Designing an antibody against a thioredoxin-like fold

How does an antibody grip a surface made mostly of loops and strands, where oily side chains lie beside charges and exposed backbone? It has to cover the nonpolar groups while finding partners for the polar ones that lose their water. That is the problem posed by this thioredoxin-like fold domain-containing protein from Chloroflexota. All structures and binding outcomes here are computed rather than measured, and they may be mistaken.

Target sequence: MNSETTAATEAAAGVAAGDTPPPPITLDIFITQHCGNCAYAHEVAADIRQRYPQIRVRLIDLQCTTEPIPEAVFATPTYLLNGRVWSLGNPSPTQIQETLATLCLH

Starting antibody Fv, heavy and light variable domains: VH: QVQLVETGGGLVQPGGSLRLSCEASEITSSAYLDTWVRQAPGKGLEWVSLIGDEGYSGLSDSLKGRFTVSRDNSKNTMNLEMNSLRAGDTAVYYCARTTKRRGIIKDVWGQGTTVTVSS VL: AIQLTQSPSSLSASVGDRVTITCQATHDILKALNWYQQKPGKAPKLLIYDASKLQTGVPSRFSGSGFGTTFTFTISSLQPEDIATYFCHQSLDFPSIFGPGTKVEIK

Structure prediction before any mutation:
Amino acid sequence: MNSETTAATEAAAGVAAGDTPPPPITLDIFITQHCGNCAYAHEVAADIRQRYPQIRVRLIDLQCTTEPIPEAVFATPTYLLNGRVWSLGNPSPTQIQETLATLCLH
Amino acid sequence: QVQLVETGGGLVQPGGSLRLSCEASEITSSAYLDTWVRQAPGKGLEWVSLIGDEGYSGLSDSLKGRFTVSRDNSKNTMNLEMNSLRAGDTAVYYCARTTKRRGIIKDVWGQGTTVTVSS
Amino acid sequence: AIQLTQSPSSLSASVGDRVTITCQATHDILKALNWYQQKPGKAPKLLIYDASKLQTGVPSRFSGSGFGTTFTFTISSLQPEDIATYFCHQSLDFPSIFGPGTKVEIK
């Protein structure tokens, strides 16, 4: 079954959809090697991986990636949560807690 | 095609407050980034803040605690709340919108609004 | 944080002259270097983005080049309406910053 069906069965029956886990929450962090604020972005990524292991965190280096860069990435660091811009620049600890704790309650 | 108009500038005493507004003439369907940039008399251009089309925002570190940026989508405006103003905040304040689509960048600036902080 | 310098800080040239301005970045910014023109009393105007791409409606006498840390802006034949201050601007890292500017005057 595709992701659309998985989302519908996920809401209704966790046991019945035990072979179709919920889609992962993804956090894509776009960085460069020379960006001063990007050093802290590595620390944010590590903290989020530790506190929210259900989140798939990727650090995407603009100088190394072969992936298309989303047009919403105007500069670095930029944080995309589930493909949508969540933070331009590094998020505050409060923003991290309020957003990610809410998403991860389910 | 989009036009930006800043309002809310004026003369204010040190410690005072002002609210600047940047109104866009039309809705932008592509991804965009709005910024405040200021220019003190005879000086260069200084970044103040940014706000994206989905409500996230950033502010220059030196201005945190005194300035706040926000967006009102119902009025198609970006706002800059300025508190605890001091002489160093005297400048022309510009808003700008940057869009990127298929590798092409469009960049639109308002005419600027002047903030003068003097005793 | 990335710092930008420009040289020269000002210049005076005759109509028809070739004018060249250099921008240096302290860190590799790839091609994320833009050039703005600001005429007296007016808002800045984007001329060149991504080091070398002309913005729509910008005359072809304006050009840019560079990659990494060193970038060049050229006016092939200076015109009277080109009296302005020219700023480089990096857009790789937040915060995006402007160079200090180069004032261009006519002799």

Numbering runs sequentially along each chain, without a standard antibody scheme. Antibody residues are marked heavy or light, and all others belong to the target.

In the starting model, heavy Leu33, Thr98 and Lys100 gather around the target's Phe74. Heavy Leu50 and Tyr56 lie against Leu88 on a strand, and heavy Glu54 forms a salt bridge with nearby Arg84. The first hypervariable loop of the light chain, CDR-L1, meets His34 and Gln63, while light Leu92, Asp93 and Phe94 in CDR-L3 hydrogen-bond to Thr76. Each design is built on the running best and compared with it, beginning with this antibody.

Heavy G52N, in CDR-H2, is favored by the calculation. Glycine makes no lasting target contact here, whereas asparagine reaches Leu88, plausibly filling space beside the strand. Other contacts shift too. Light Asp28 gains a hydrogen bond to His34, and light Leu30 meets Thr32 and His34. Heavy Leu50 leaves Leu88, light Leu92 leaves Thr32, and heavy Lys100 loses its hydrogen bond to the Val73 backbone. The benefit may therefore be spread across the interface. This design becomes the running best.

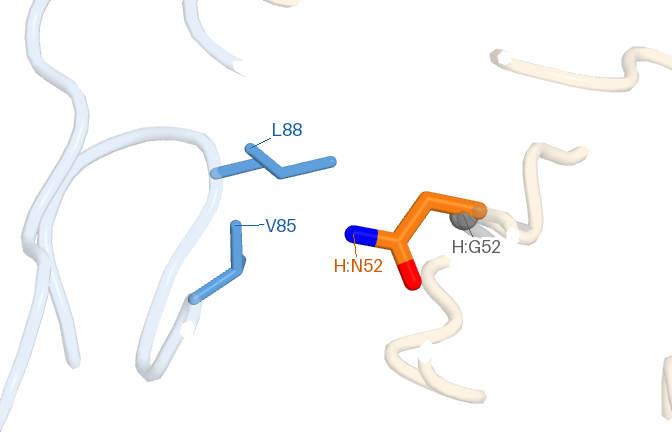
Heavy G52N near Val85 and Leu88, with the old binder laid onto the new pose, the old residue in gray, the new one in orange and target residues in blue. The close-ups each come from a single predicted structure, whose polar contacts are dashed; the description keeps to bonds found in a majority of the models.

With light F94Y, predicted affinity is essentially unchanged. In CDR-L3, the phenylalanine contacts Phe74, Ala75, Leu88 and Gly89, while its backbone hydrogen-bonds to Asn37 and the Thr76 backbone. Tyrosine preserves those bonds and adds one to the Ala75 backbone, but gives up Phe74 and Gly89. The polar gain may simply offset the lost packing. The running best keeps phenylalanine.

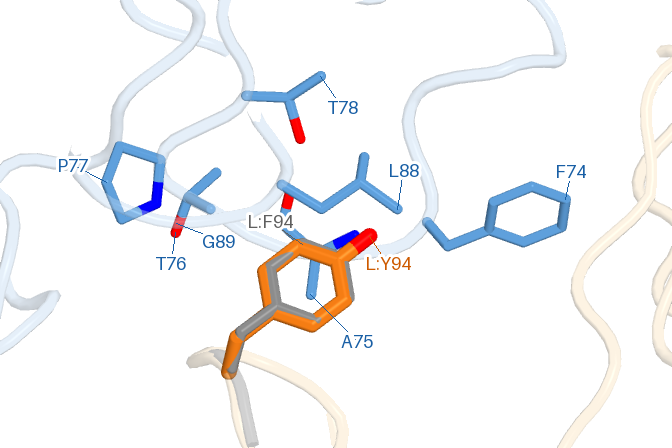
Light F94Y among Phe74, Ala75, Thr76, Pro77, Thr78, Leu88 and Gly89.

Heavy R101Y ranks lower. Arginine at this CDR-H3 position rests against Glu71, which tyrosine only grazes. A long, positively charged side chain is a natural neighbor for a carboxylate, and a neutral ring probably forfeits that attraction. Arginine stays.

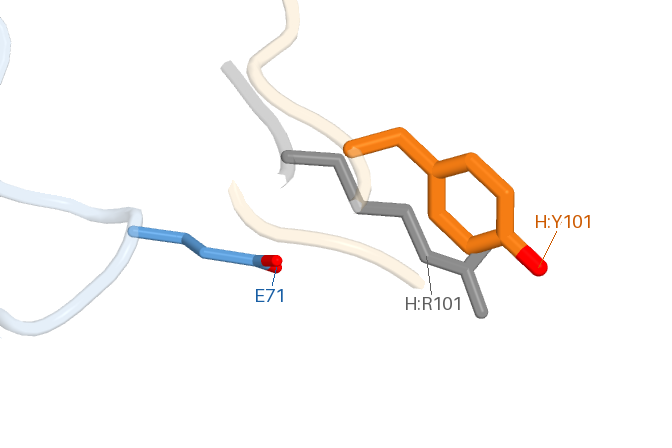
Heavy R101Y beside Glu71.

Heavy Y32R comes out behind in the prediction. Both tyrosine and arginine make only glancing contact with Phe74 from this CDR-H1 position. Elsewhere, heavy Leu50 regains Leu88 and heavy Lys100 recovers its hydrogen bond to the Val73 backbone, so the contacts do not explain the decline. Perhaps tyrosine helps support the antibody's own loop. The mutation is dropped.

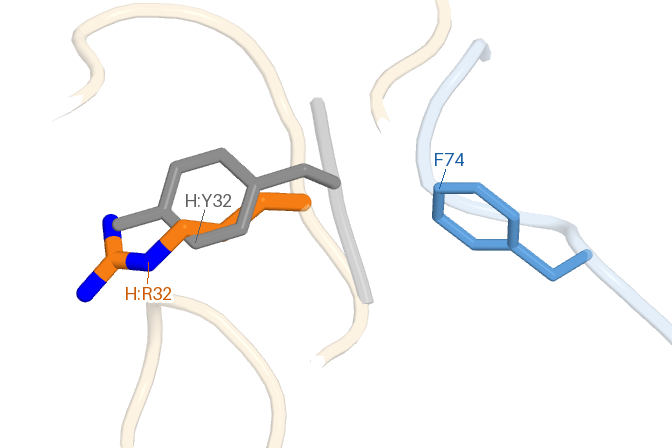
Heavy Y32R near Phe74.

Heavy N52S scores below the running best. Serine scarcely reaches Leu88, where asparagine sits against it, and light Leu30 loses contact with Thr32. Since glycine and serine both trail asparagine, the likely lesson is that this position needs enough length to meet the strand. Asparagine remains.

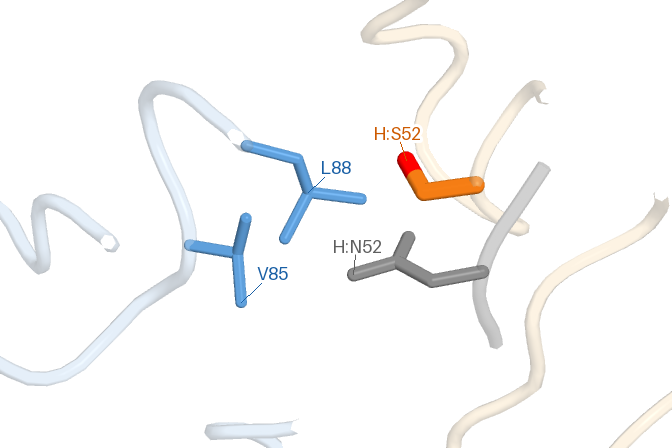
Heavy N52S near Val85 and Leu88.

Heavy E54K + light L92Y is strongly disfavored by the calculation. In the running best, heavy Glu54 lies against Arg84 and Val85 and hydrogen-bonds to the Val85 backbone. Light Leu92 touches His34 and Cys35 while its backbone bonds to Thr76. The mutant yields no reliable model of the complex, so its contacts cannot be read. Lysine could be repelled by Arg84, and tyrosine could crowd the His34 loop, but their effects cannot be separated. Neither is kept.

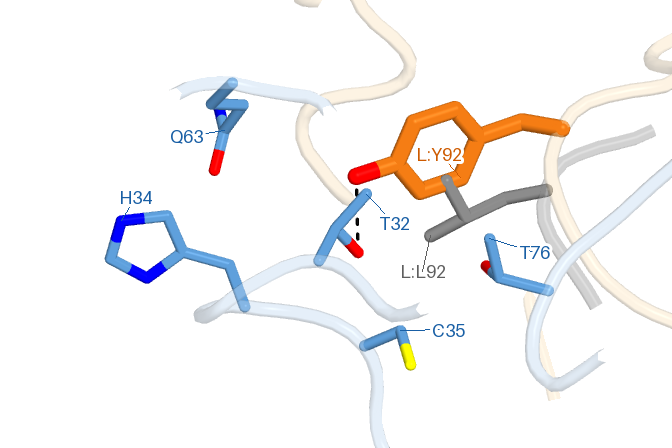
Light L92Y with Thr32, His34, Cys35, Gln63 and Thr76.

Heavy R102G ranks about level with the running best. This CDR-H3 arginine is only marginally in contact with Glu71, and so is the glycine. Removing a whole charged side chain with so little effect suggests that it contributes little, unlike heavy Arg101 next door. The running best stays as it is.

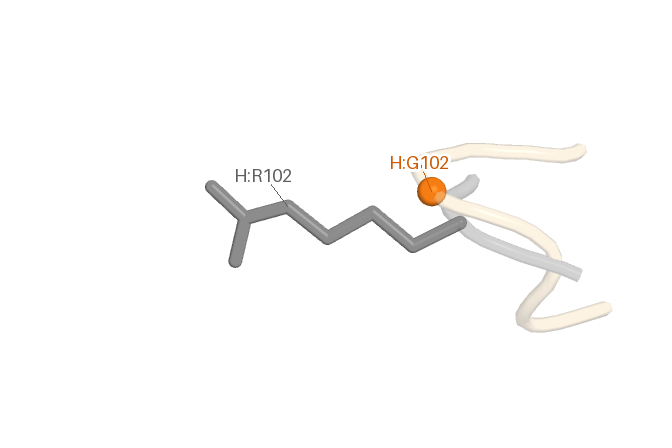
Heavy R102G, with no target residue close enough to be drawn.

For heavy L33F + light D28W, predicted affinity falls sharply. Heavy Leu33 normally presses against Phe74, and light Asp28 both touches and hydrogen-bonds to His34. With the aromatic replacements, the calculation cannot place the antibody with confidence. Phenylalanine may be too bulky beside Phe74, and tryptophan swaps a small hydrogen-bond acceptor for a large ring. Either or both could be responsible, and both are discarded.

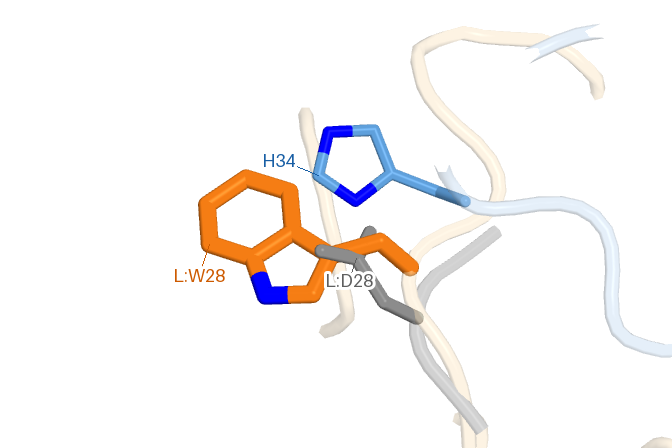
Light D28W beside His34.

Heavy L33V scores far below the running best. Valine still contacts Phe74, but heavy Ala31 loses Glu71, and light Leu30 loses Thr32 and His34. Valine is shorter than leucine and branches closer to the backbone, so it may meet the ring only by shifting how the antibody sits. A substitution that looks conservative can be costly even when its own contact survives. Leucine is retained.

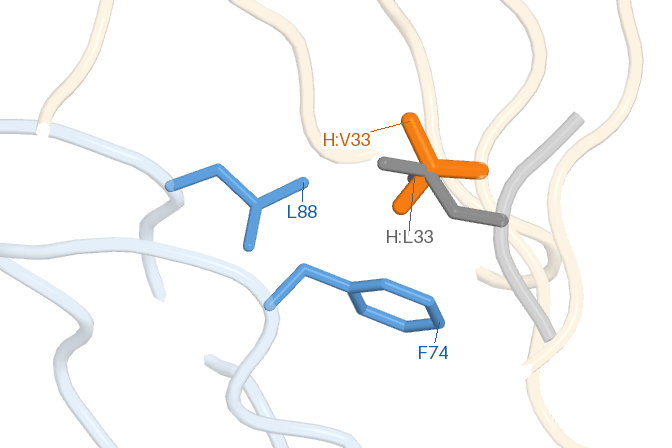
Heavy L33V with Phe74 and Leu88.

Light L92P ranks much lower. Leucine here lies against His34 and Cys35 and uses its backbone to hydrogen-bond with Thr76, including the Thr76 backbone. The proline variant has no dependable bound structure. Proline lacks an amide hydrogen and restricts backbone angles, so it probably distorts the stretch of CDR-L3 that pairs with the target, besides removing leucine's reach. It is not carried forward.

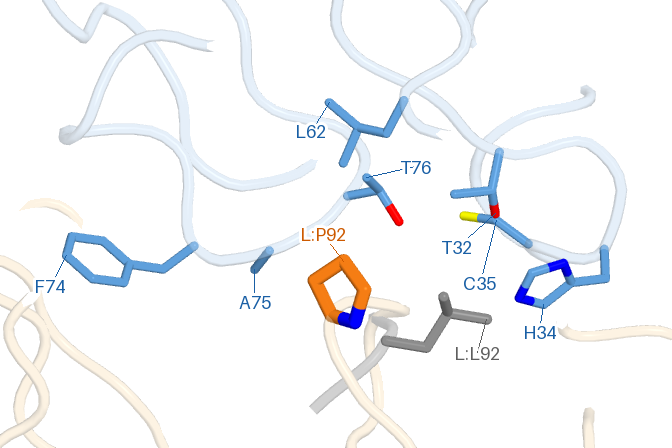
Light L92P with Thr32, His34, Cys35, Leu62, Phe74, Ala75 and Thr76.

Heavy S30G comes out ahead in the prediction. The CDR-H1 serine only brushes Glu71, and glycine has no persistent target contact. The new interaction appears in another loop, where heavy Arg101 now forms a salt bridge with Glu71. Removing the serine side chain may leave room, or lend flexibility, for those charges to pair. This design, carrying heavy G52N + S30G, becomes the running best.

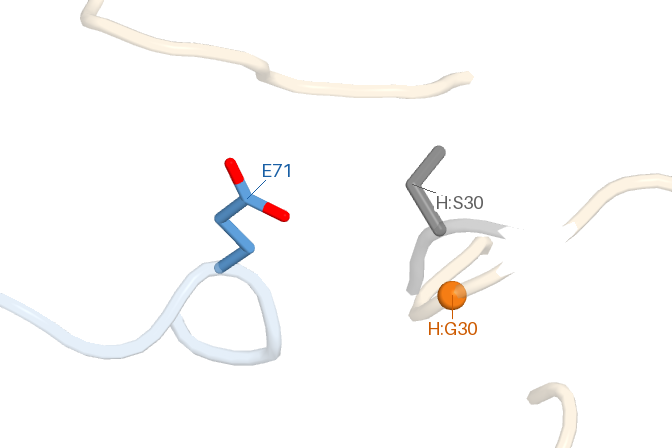
Heavy S30G near Glu71.

Light D93N is disfavored by the calculation. Aspartate touches Cys35 and hydrogen-bonds to the Gly36 backbone, whereas asparagine gives up both and bonds to the Thr76 backbone. The side chains are almost the same size, which points to chemistry as the cause. A carboxylate is a strong acceptor for backbone NH groups, and the neutral amide seems a poorer match for this loop. Aspartate stays.

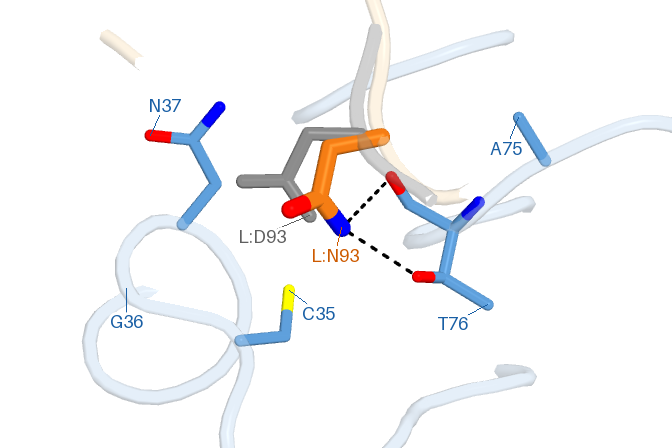
Light D93N with Cys35, Gly36, Asn37, Ala75 and Thr76.

Predicted affinity falls with heavy R101K + light D28Q. Lysine maintains the salt bridge to Glu71 but lacks arginine's additional packing against it. Glutamine still touches His34 but loses aspartate's hydrogen bond. Each replacement preserves only part of an interaction, so either could account for the decline. Neither is adopted.

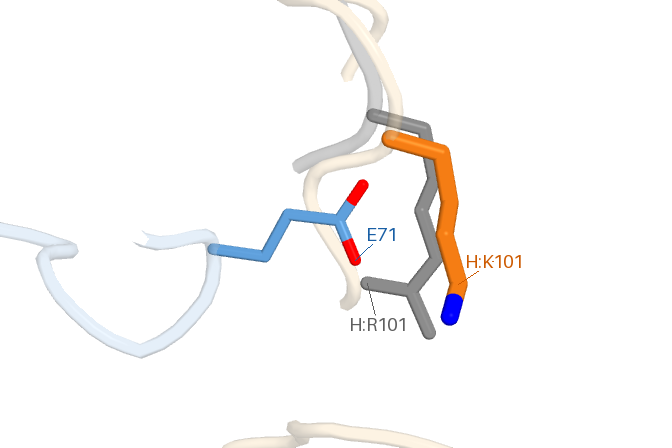
Heavy R101K beside Glu71.

Heavy Y56P + G58L ranks higher. In CDR-H2, tyrosine spans Val85 through Leu88, hydrogen-bonding to Ser87 and the Leu88 backbone. Proline drops those bonds and the Ser87 contact but still lies against Val85, Trp86 and Leu88. The new leucine just skims Leu88, where glycine had no stable contact. Around them, heavy Leu50 returns to Leu88, heavy Asn52 meets Val85, and heavy Glu54 forms its salt bridge with Arg84. Heavy Ala31 and Arg101 lose packing with Glu71, and light Leu30 leaves Thr32. A reshaped, perhaps stiffer loop may seat better along the strand, though neither mutation can be credited alone. Both join the running best.

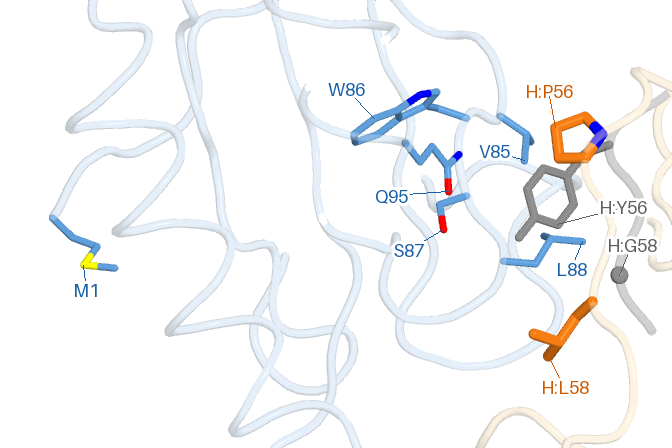
Heavy Y56P + G58L with Met1, Val85, Trp86, Ser87, Leu88 and Gln95.

Heavy L33I + light L92F scores below the running best. Isoleucine keeps the contact with Phe74. Phenylalanine keeps His34, Cys35 and the backbone pairing with Thr76, but loses Thr32 and a further hydrogen bond to Thr76. Its neighbor, light Asp93, lets go of Cys35 and Gly36, and heavy Leu50 leaves Leu88, although heavy Glu54 gains packing against Arg84. The ring may displace CDR-L3, or isoleucine may share valine's awkward branching, and this pair cannot tell us which. Both leucines remain.

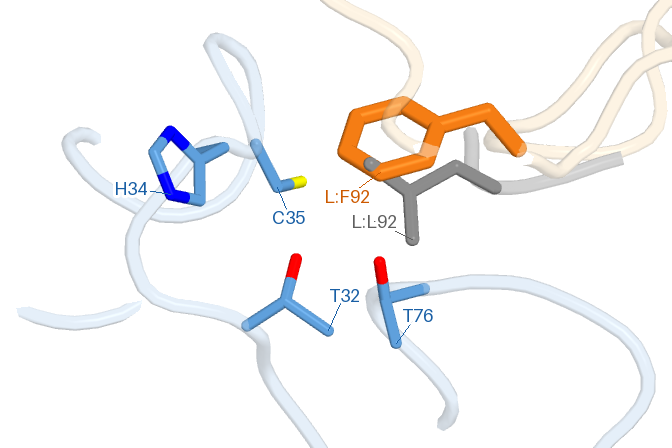
Light L92F with Thr32, His34, Cys35 and Thr76.

The best design overall carries heavy S30G + G52N + Y56P + G58L, with the light chain unchanged. It ranks far above the starting antibody in the prediction, and its interface is modelled with confidence.

Final sequence: VH: QVQLVETGGGLVQPGGSLRLSCEASEITSGAYLDTWVRQAPGKGLEWVSLINDEGPSLLSDSLKGRFTVSRDNSKNTMNLEMNSLRAGDTAVYYCARTTKRRGIIKDVWGQGTTVTVSS VL: AIQLTQSPSSLSASVGDRVTITCQATHDILKALNWYQQKPGKAPKLLIYDASKLQTGVPSRFSGSGFGTTFTFTISSLQPEDIATYFCHQSLDFPSIFGPGTKVEIK

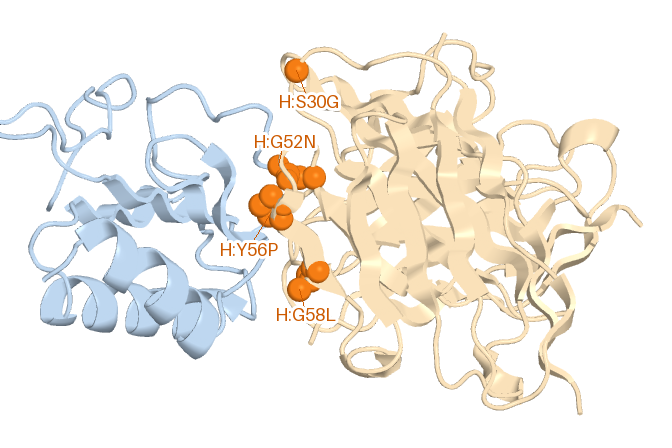
The whole final complex, with the target in pale blue, the binder in pale orange and side chains that differ from the start as orange spheres.

For this target, the predictions favor nonpolar cover for Phe74 and the Val85 to Leu88 strand, with charged partners nearby. Leucine is preferred at heavy 33, against Phe74. Along the strand they favor leucine's contact from heavy 50, asparagine's reach at heavy 52, and proline at heavy 56 together with leucine at heavy 58. Heavy Glu54 complements Arg84, and heavy Arg101 complements Glu71, apparently helped by glycine at heavy 30.

On the light chain, the predictions favor preserving the CDR-L3 backbone pairing with Thr76, using leucine at 92, aspartate at 93 facing Gly36, and phenylalanine or tyrosine at 94. Light Asp28 supplies a hydrogen bond to His34, though it is never changed alone. The clearest things to avoid are valine at heavy 33 and proline at light 92, followed by serine at heavy 52, arginine at heavy 32, and tyrosine at heavy 101 or asparagine at light 93, which remove well-placed charges. Aromatic rings at heavy 33, light 28 and light 92, and lysine facing Arg84, also call for caution, although the computed evidence against them comes only from paired mutations.